Mutational analysis of a nanobody designed against an ABM domain-containing protein

The target was an ABM domain-containing protein with the sequence: MAVVTTFVWPEITPDLYDAARKRVRWEEESPDGCVLHVAWFTADGLNVLDIWESEEHFARFIAGRIEPVLKGEMRVRSAPQPEFFPLHRRFVAPGVSGAA

The starting nanobody, numbered sequentially rather than by an antibody scheme, was: EVQLLESGGGLVQPGGSLRLSCAASGFTFSGHFMSWVRQAPGKGPEWVSGIGDDGGRAYYAASVKGRFTISRDNSKNTLYLQMNSLRAEDTAVYYCARFVFSFSDNIKPPRGQGTLVTVSS

Folding the sequences together gives this model.
């Protein structure tokens, strides 16, 4: 069952997000089970809305690809505690393409 | 309702071993990444280990790697932590949880009561 997760990550700035994106290359080498990734910034830091084919797919991507870069190379010290909800319905308007 | 019930803690001497269990109910255990988190007296929660559903890609904190082994039995909805070569610094209440980021210093305390491990001579 596909899942939706959202979280806020105060430590991640736009510059750090962009560096992580370039280093991890999740747009060029899409992780198994990733369906949708949306990111934006507020005063509280990075906000994420993701859709994954399962919680396990998310967890494997985080543990295997994100954590080595953020913890090991970029020395990020805190992380959110994500929650997962069953996907009820997904709609994408015609003509919308991948990364923007 | 989601329940995670830890057991197997106790008093043990340094160098000893314990095996912790976590009985899961109220959700589909298979398909979830599972974790152990511990909280020592007067300290915040610390991630210990995690395991994926795919038959055992396992992850460990540096402080326990080589001494602890995480495992799971999906047919019994049970998560395990085999703890060998225990040391005084392993003294903590141990909790099981679903996915937790391994490097967070602000992990919210897990829900269950946990199981106390005391390592003392």

All structures and mutational effects described here were computed, not measured.

The first trial applied Phe33→Tyr/Phe99→Leu/Ser104→Gly/Asn106→Ser to the starting design. In CDR1, Phe33 had touched target Glu56 and Ala59. In CDR3, Phe99 had rested on target Phe58, Ala59, Ile62 and Pro82, Ser104 had grazed Arg77, and Asn106 had met Ser78. Predicted affinity decreased sharply. No reliable complex emerged, and no single mutation could be blamed.

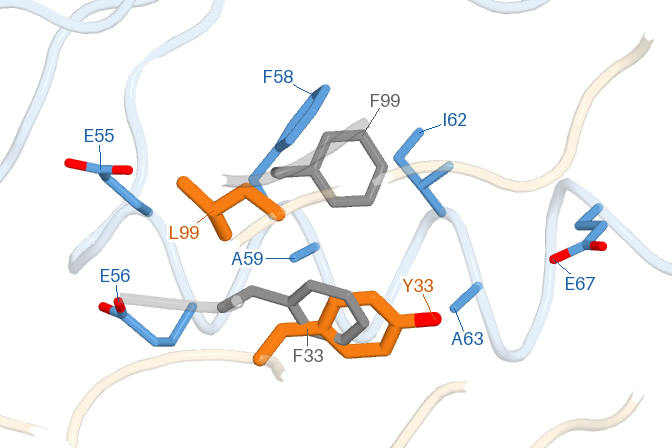
Phe99→Leu and Phe33→Tyr near target Glu56, Phe58, Ala59 and Ile62, with old side chains gray, new ones orange and target residues blue. These views use one predicted model apiece and draw its polar contacts as dashes; the description keeps to bonds found in a majority of the models.

Lys108→Pro altered a CDR3 residue that only brushed target Gln81. The result was a large predicted loss. The binding mode became uncertain, which so marginal a contact did not explain.

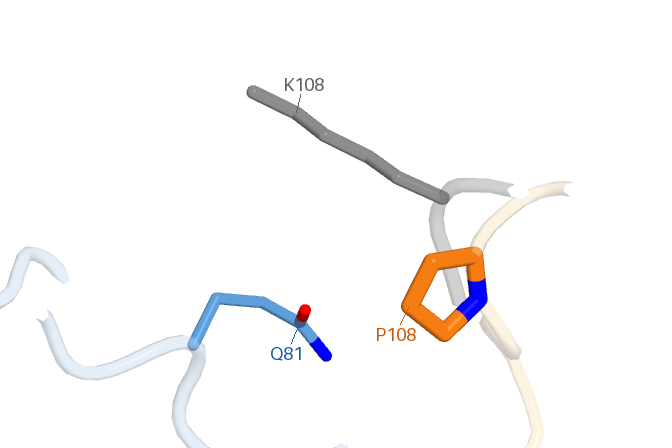
Lys108→Pro beside target Gln81.

In CDR2, Tyr59→Ser removed a ring lying against target Ala63. It was computed to be unfavorable. The variant could not be placed reliably, though serine was perhaps too small to cover that surface.

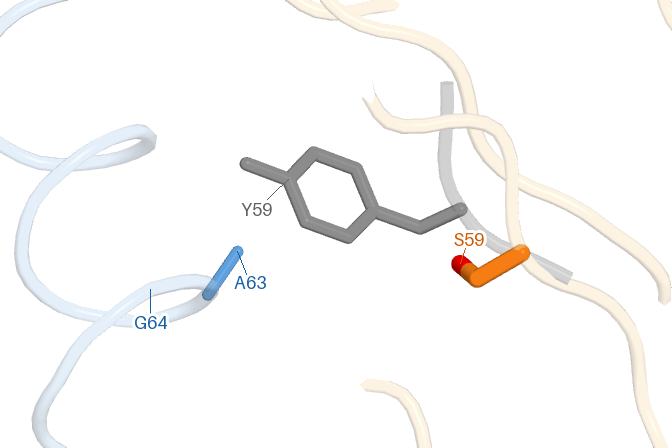
Tyr59→Ser with target Ala63 and Gly64.

The next trial combined His32→Arg/Phe33→Val/Ser102→Arg/Lys108→Pro. His32 had leaned on target Glu55, Phe33 had contacted Glu56 and Ala59, Ser102 had hydrogen-bonded to Glu67, and Lys108 had skimmed Gln81. Predicted affinity increased, and this design became the running best. Arg32 and Arg102 formed salt bridges with target Glu55 and Glu67, respectively. Val33 lay against target Glu55 and Glu56, with a backbone hydrogen bond to the former, and Pro108 met Gln81. Binder Asp54 and Arg98 lost their salt bridges. Pairing arginines with the two glutamates plausibly helped, although no mutation's share was isolated. Notably, Pro108 was accommodated here despite its predicted cost alone.

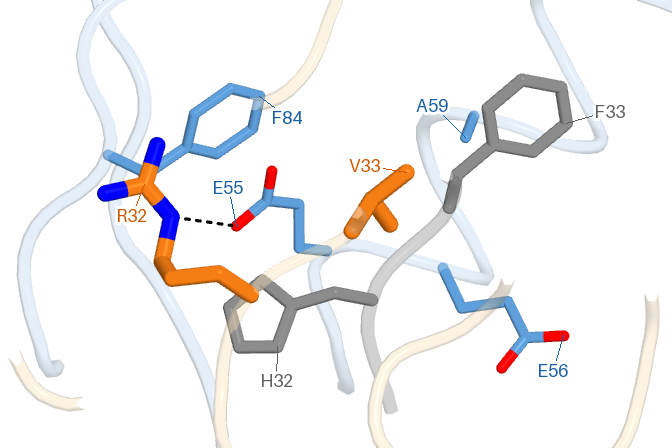
Phe33→Val and His32→Arg near target Glu55, Glu56 and Ala59.

On this new background, Arg102→Tyr replaced the residue paired with target Glu67. It was predicted to weaken binding greatly. No dependable arrangement was found, possibly because a neutral ring could not supply the charge attraction.

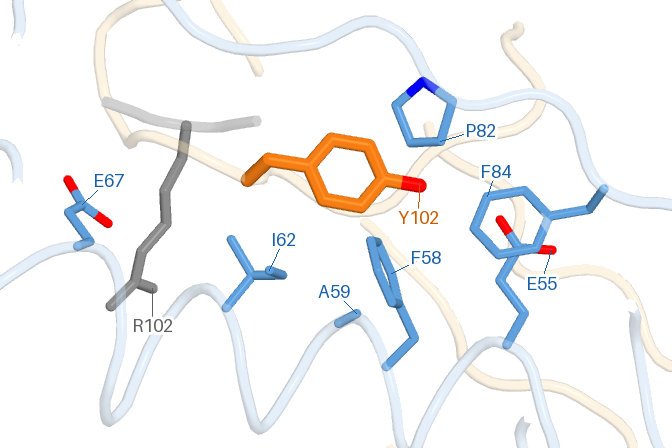
Arg102→Tyr with target Ile62 and Glu67.

Val33→Arg put a long, positive side chain where valine had adjoined target Glu55 and Glu56. Predicted affinity was far lower, and the modelled complex was unreliable. Nearby acids were evidently not enough to favor arginine, which may have fitted the space poorly.

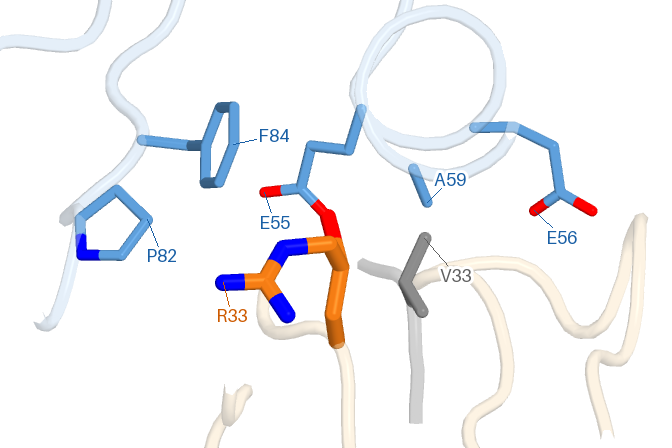
Val33→Arg near target Glu55, Glu56 and Ala59.

At the neighboring position, Arg32→Tyr exchanged the side chain that lay along target Glu55 and formed a salt bridge with it. A large predicted loss followed. Although the variant gave no trustworthy structure, the result suggested that this charge pair mattered.

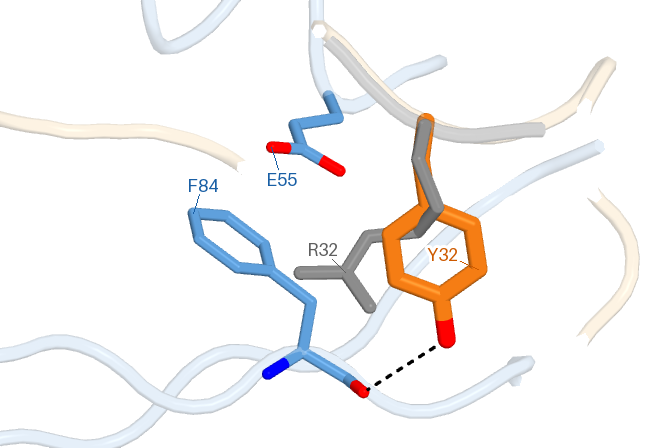
Arg32→Tyr with target Glu55 and Phe84.

Arg57→Lys changed a CDR2 residue that rested against target Arg60 despite their like charges. Predicted affinity was essentially unchanged, and Arg57 was kept. Lys57 instead made a backbone hydrogen bond to target Glu56, apparently an even trade.

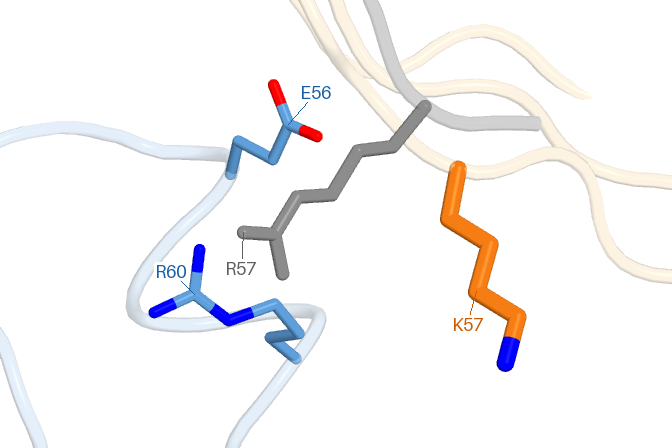
Arg57→Lys near target Glu56 and Arg60.

Phe99→Val shortened the side chain covering target Phe58, Ala59, Pro82 and Phe84. The mutation was computed to be highly unfavorable, leaving the nanobody's placement in doubt. Valine, though hydrophobic, probably could not span this broad nonpolar patch.

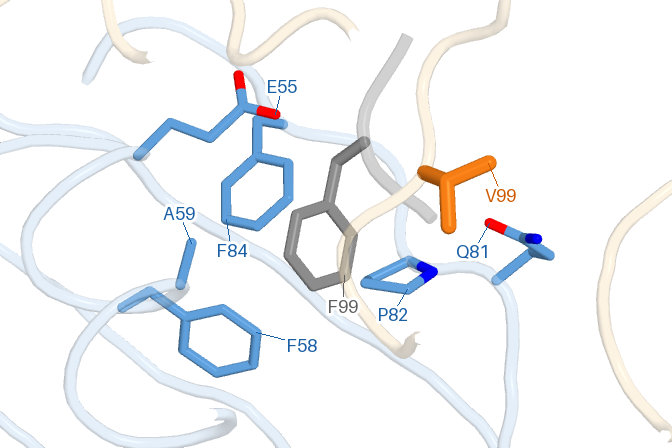
Phe99→Val with target Phe58, Ala59, Pro82 and Phe84.

Asn106→Asp added a negative charge where asparagine had touched target Ser78 and hydrogen-bonded to the backbone of Ala79. This brought a predicted gain and was carried forward. Asp106 contacted target Ala79 and formed a salt bridge with Lys71, which may have outweighed its closeness to the acidic Glu67. Binder Arg102 also shifted, trading its salt bridge with target Glu67 for a backbone hydrogen bond and contact with Ala63.

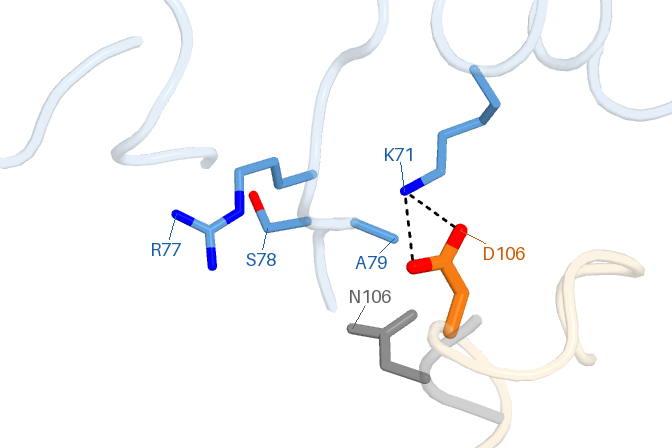
Asn106→Asp near target Lys71, Ser78 and Ala79.

Val33→Phe/Met34→Leu/Arg102→Pro/Asp106→Ser came next. Val33 had touched target Glu55 and Glu56, Arg102 had engaged Ala63 and Glu67, and Asp106 had reached Lys71 and Ala79, while Met34 had no consistent partner. Predicted affinity decreased steeply. Phe33 contacted target Glu55, Glu56 and Ala59, Leu34 remained unengaged, Pro102 kept only Ala63, and Ser106 hydrogen-bonded to the Ala79 backbone. Losing the bonds to target Glu67 and Lys71 may have contributed.

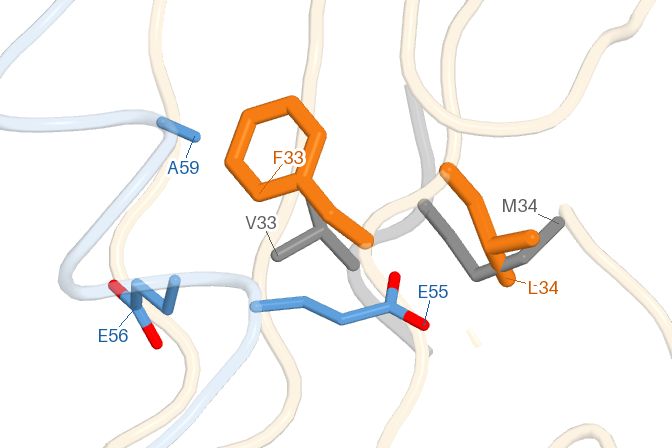
Val33→Phe and Met34→Leu with target Glu55, Glu56 and Ala59.

Arg102→Pro was then made alone, at the contact with target Ala63 and Glu67. Predicted affinity was much lower. Proline still touched target Ala63, but the backbone hydrogen bond to Glu67 disappeared, as did the bridge from binder Asp106 to target Lys71. Proline's lack of both an amide hydrogen and a charge was a likely cause, and this mutation could have accounted for much of the preceding result.

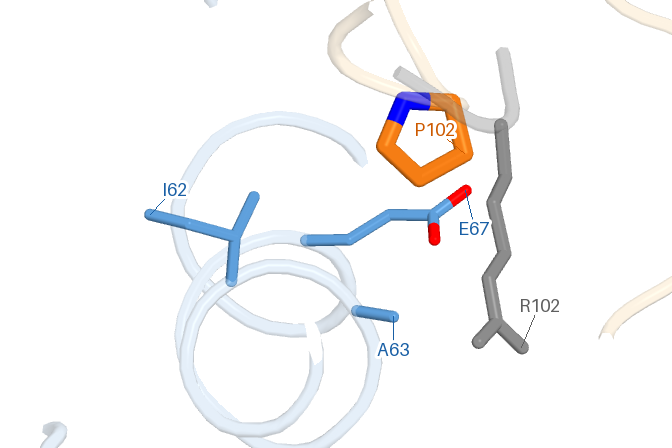
Arg102→Pro near target Ile62, Ala63 and Glu67.

Gly31→Ala/Arg57→Tyr/Arg102→Tyr/Asp106→Tyr involved all three CDRs. Gly31 had grazed target Glu55, Arg57 had lain near Arg60, Arg102 had met Ala63 and Glu67, and Asp106 had paired with Lys71. The combination was predicted to weaken binding substantially. Ala31 added little, while Tyr57 settled on target Arg60, Tyr102 on Ala63 and Glu67, and Tyr106 on Gln81, with a hydrogen bond. These contacts apparently did not make up for the charged residues removed, consistent with the earlier Arg102→Tyr trial.

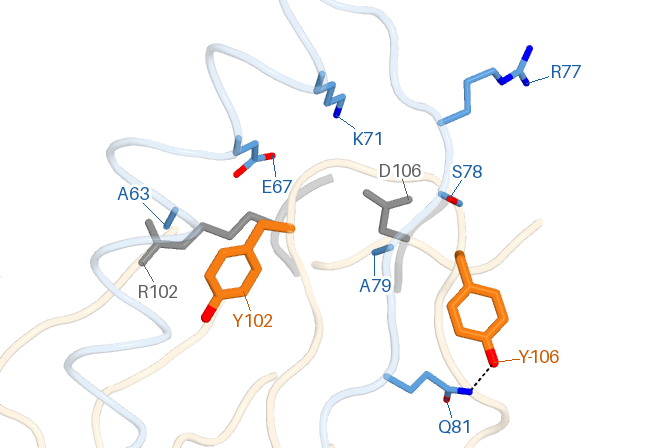
Arg102→Tyr and Asp106→Tyr with target Ala63, Glu67, Lys71 and Gln81.

Another trial introduced Arg32→Lys/Gly52→Met/Phe101→Asp/Arg102→Lys. The arginines had engaged target Glu55, Ala63 and Glu67, Gly52 had scarcely reached Glu56, and Phe101 had nestled among Ile62, Glu67, Ala79, Pro80 and Pro82. The predicted loss was large, with no credible complex to inspect. Placing aspartate in a mostly nonpolar site beside a glutamate was one plausible cause, but it was not tested separately.

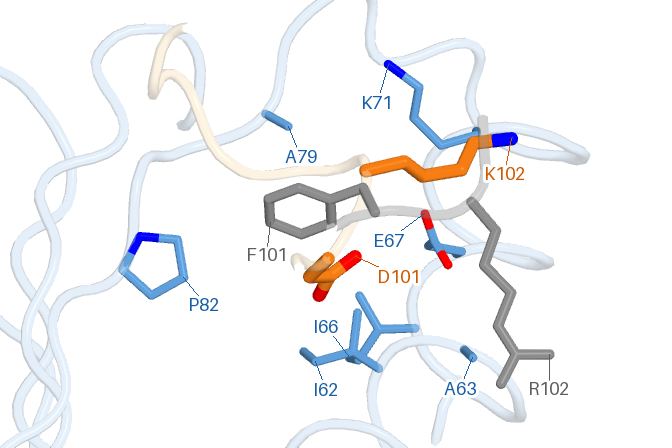
Phe101→Asp and Arg102→Lys near target Ile62, Glu67, Ala79 and Pro82.

Phe99→Val/Phe101→Met/Arg102→His/Phe103→Gln rewrote the center of CDR3. Phe99 and Phe101 had covered the target surface around Phe58, Ile62 and Pro82, Arg102 had met Ala63 and Glu67, and Phe103 had lain on Glu67 and Lys71. The set was computed to be strongly unfavorable, and its geometry was uncertain. Reduced aromatic packing probably contributed, since Phe99→Val had already been costly alone.

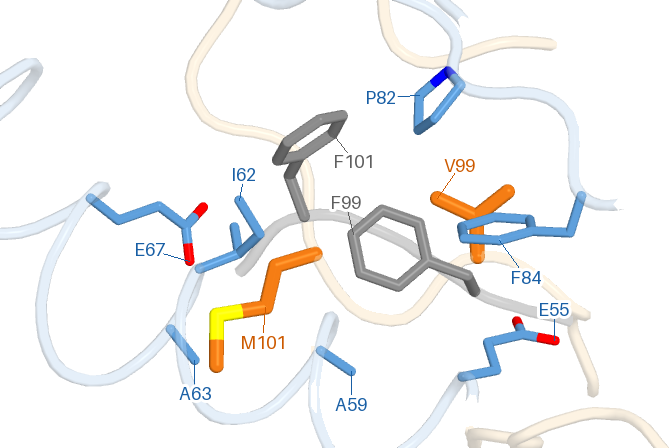
Phe101→Met and Phe99→Val with target Ala59, Ile62, Pro82 and Phe84.

Asp106→Met removed the acid that bridged to target Lys71, touched Ala79 and sat near Glu67. It was predicted to strengthen binding and joined the running best. Met106 lay against target Gln81, while binder Arg57, Phe99 and Phe101 gained contacts with target Arg60, Ile62 and Trp9, respectively. Relief of repulsion and broader packing may together have been worth more than the Lys71 bridge.

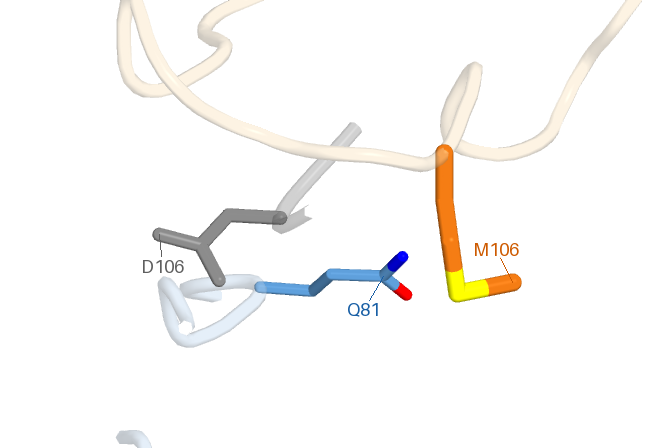
Asp106→Met beside target Gln81.

Arg102→Ala truncated a residue that, in the Met106 design, held target Glu67 through packing, a backbone hydrogen bond and a restored salt bridge. Predicted affinity decreased markedly, and no reliable structure resulted. Because alanine can still form backbone hydrogen bonds, the arginine side chain itself appeared to matter.

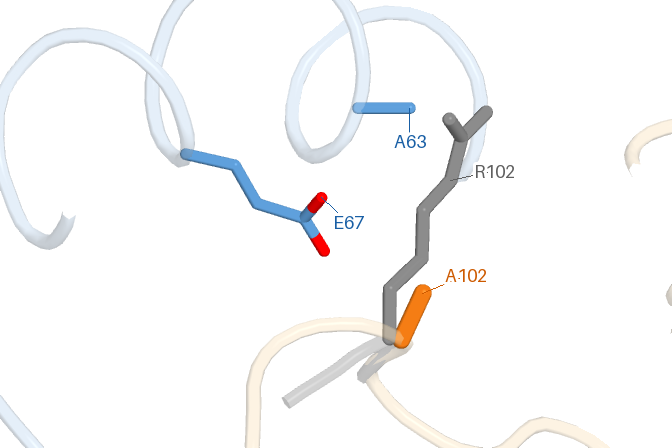
Arg102→Ala with target Ala63 and Glu67.

Phe103→Ile replaced a ring that now contacted target Glu67, Lys71, Arg77, Ser78 and Ala79. This produced a large predicted loss. Isoleucine touched target Glu67, Val76 and Arg77 but missed the others, suggesting that a shorter, branched side chain spanned the gap between helix and loop less well.

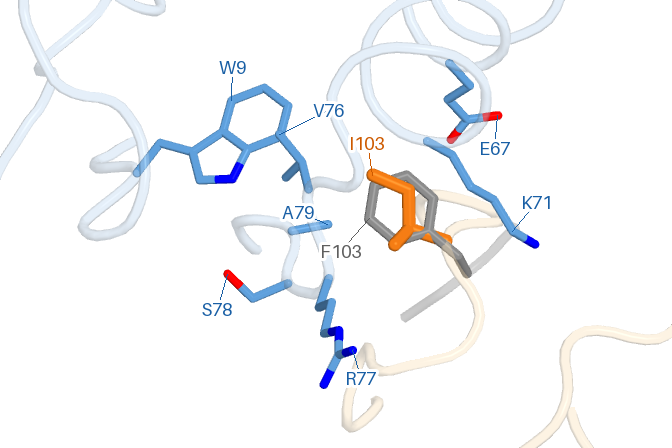
Phe103→Ile near target Glu67, Lys71, Val76 and Arg77.

Phe103→Tyr added a hydroxyl to the same ring, between target Glu67 and Lys71 and the Arg77–Ala79 loop. Predicted affinity was lower. Tyr103 stayed on target Glu67 and Lys71, adding a backbone hydrogen bond to Glu67, but lost the loop contacts. The hydroxyl may have displaced the ring, and a new salt bridge from binder Asp105 to target Lys71 did not compensate.

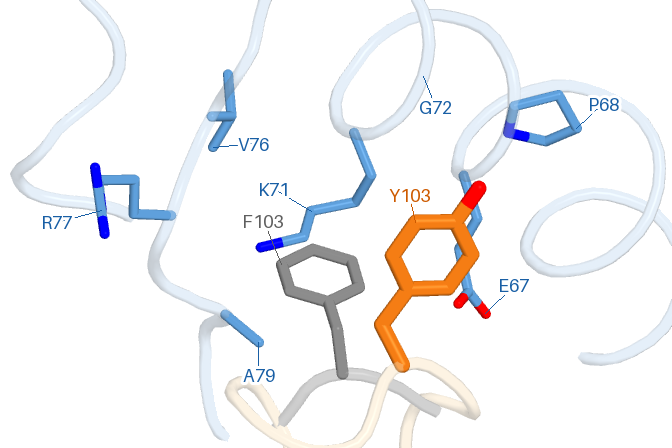
Phe103→Tyr with target Glu67, Lys71, Arg77 and Ala79.

The best design overall carried His32→Arg/Phe33→Val/Ser102→Arg/Asn106→Met/Lys108→Pro. Its predicted affinity was far higher than that of the starting nanobody, and its interface was modelled with confidence.

Its sequence was: EVQLLESGGGLVQPGGSLRLSCAASGFTFSGRVMSWVRQAPGKGPEWVSGIGDDGGRAYYAASVKGRFTISRDNSKNTLYLQMNSLRAEDTAVYYCARFVFRFSDMIPPPRGQGTLVTVSS

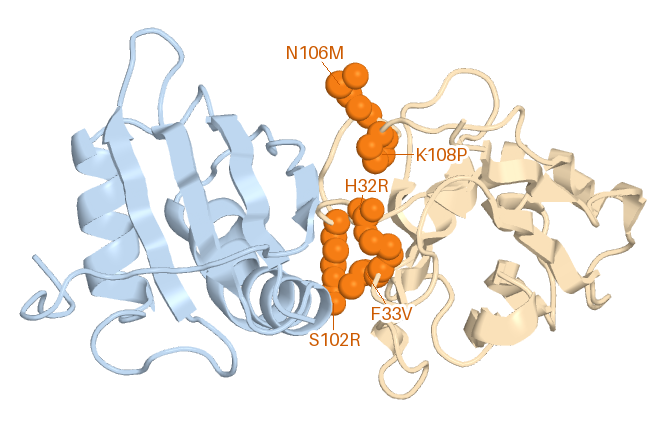
The whole final complex, with the target pale blue, the binder pale orange and side chains that differ from the start as orange spheres.

Taken together, the predictions favored an aromatic CDR3 core flanked by two arginines. Binder Phe99 and Phe101 covered the target's nonpolar surface around Trp9, Phe58, Ile62, Pro82 and Phe84, although Phe101 was never mutated alone. Phe103 reached from the target's Glu67–Lys71 helix to its Arg77–Ala79 loop. Arg32 and Arg102 paired with target Glu55 and Glu67, and every replacement tried for either came with a large predicted loss. Elsewhere on the binder, the predictions favored compact valine over arginine at 33 and methionine over aspartate or asparagine at 106, while 57 accepted arginine or lysine. They argued against shrinking the rings at 99 or 103, adding a hydroxyl at 103, or putting proline, alanine or tyrosine at 102. On the starting background, they also disfavored serine at 59 and proline at 108 as lone mutations.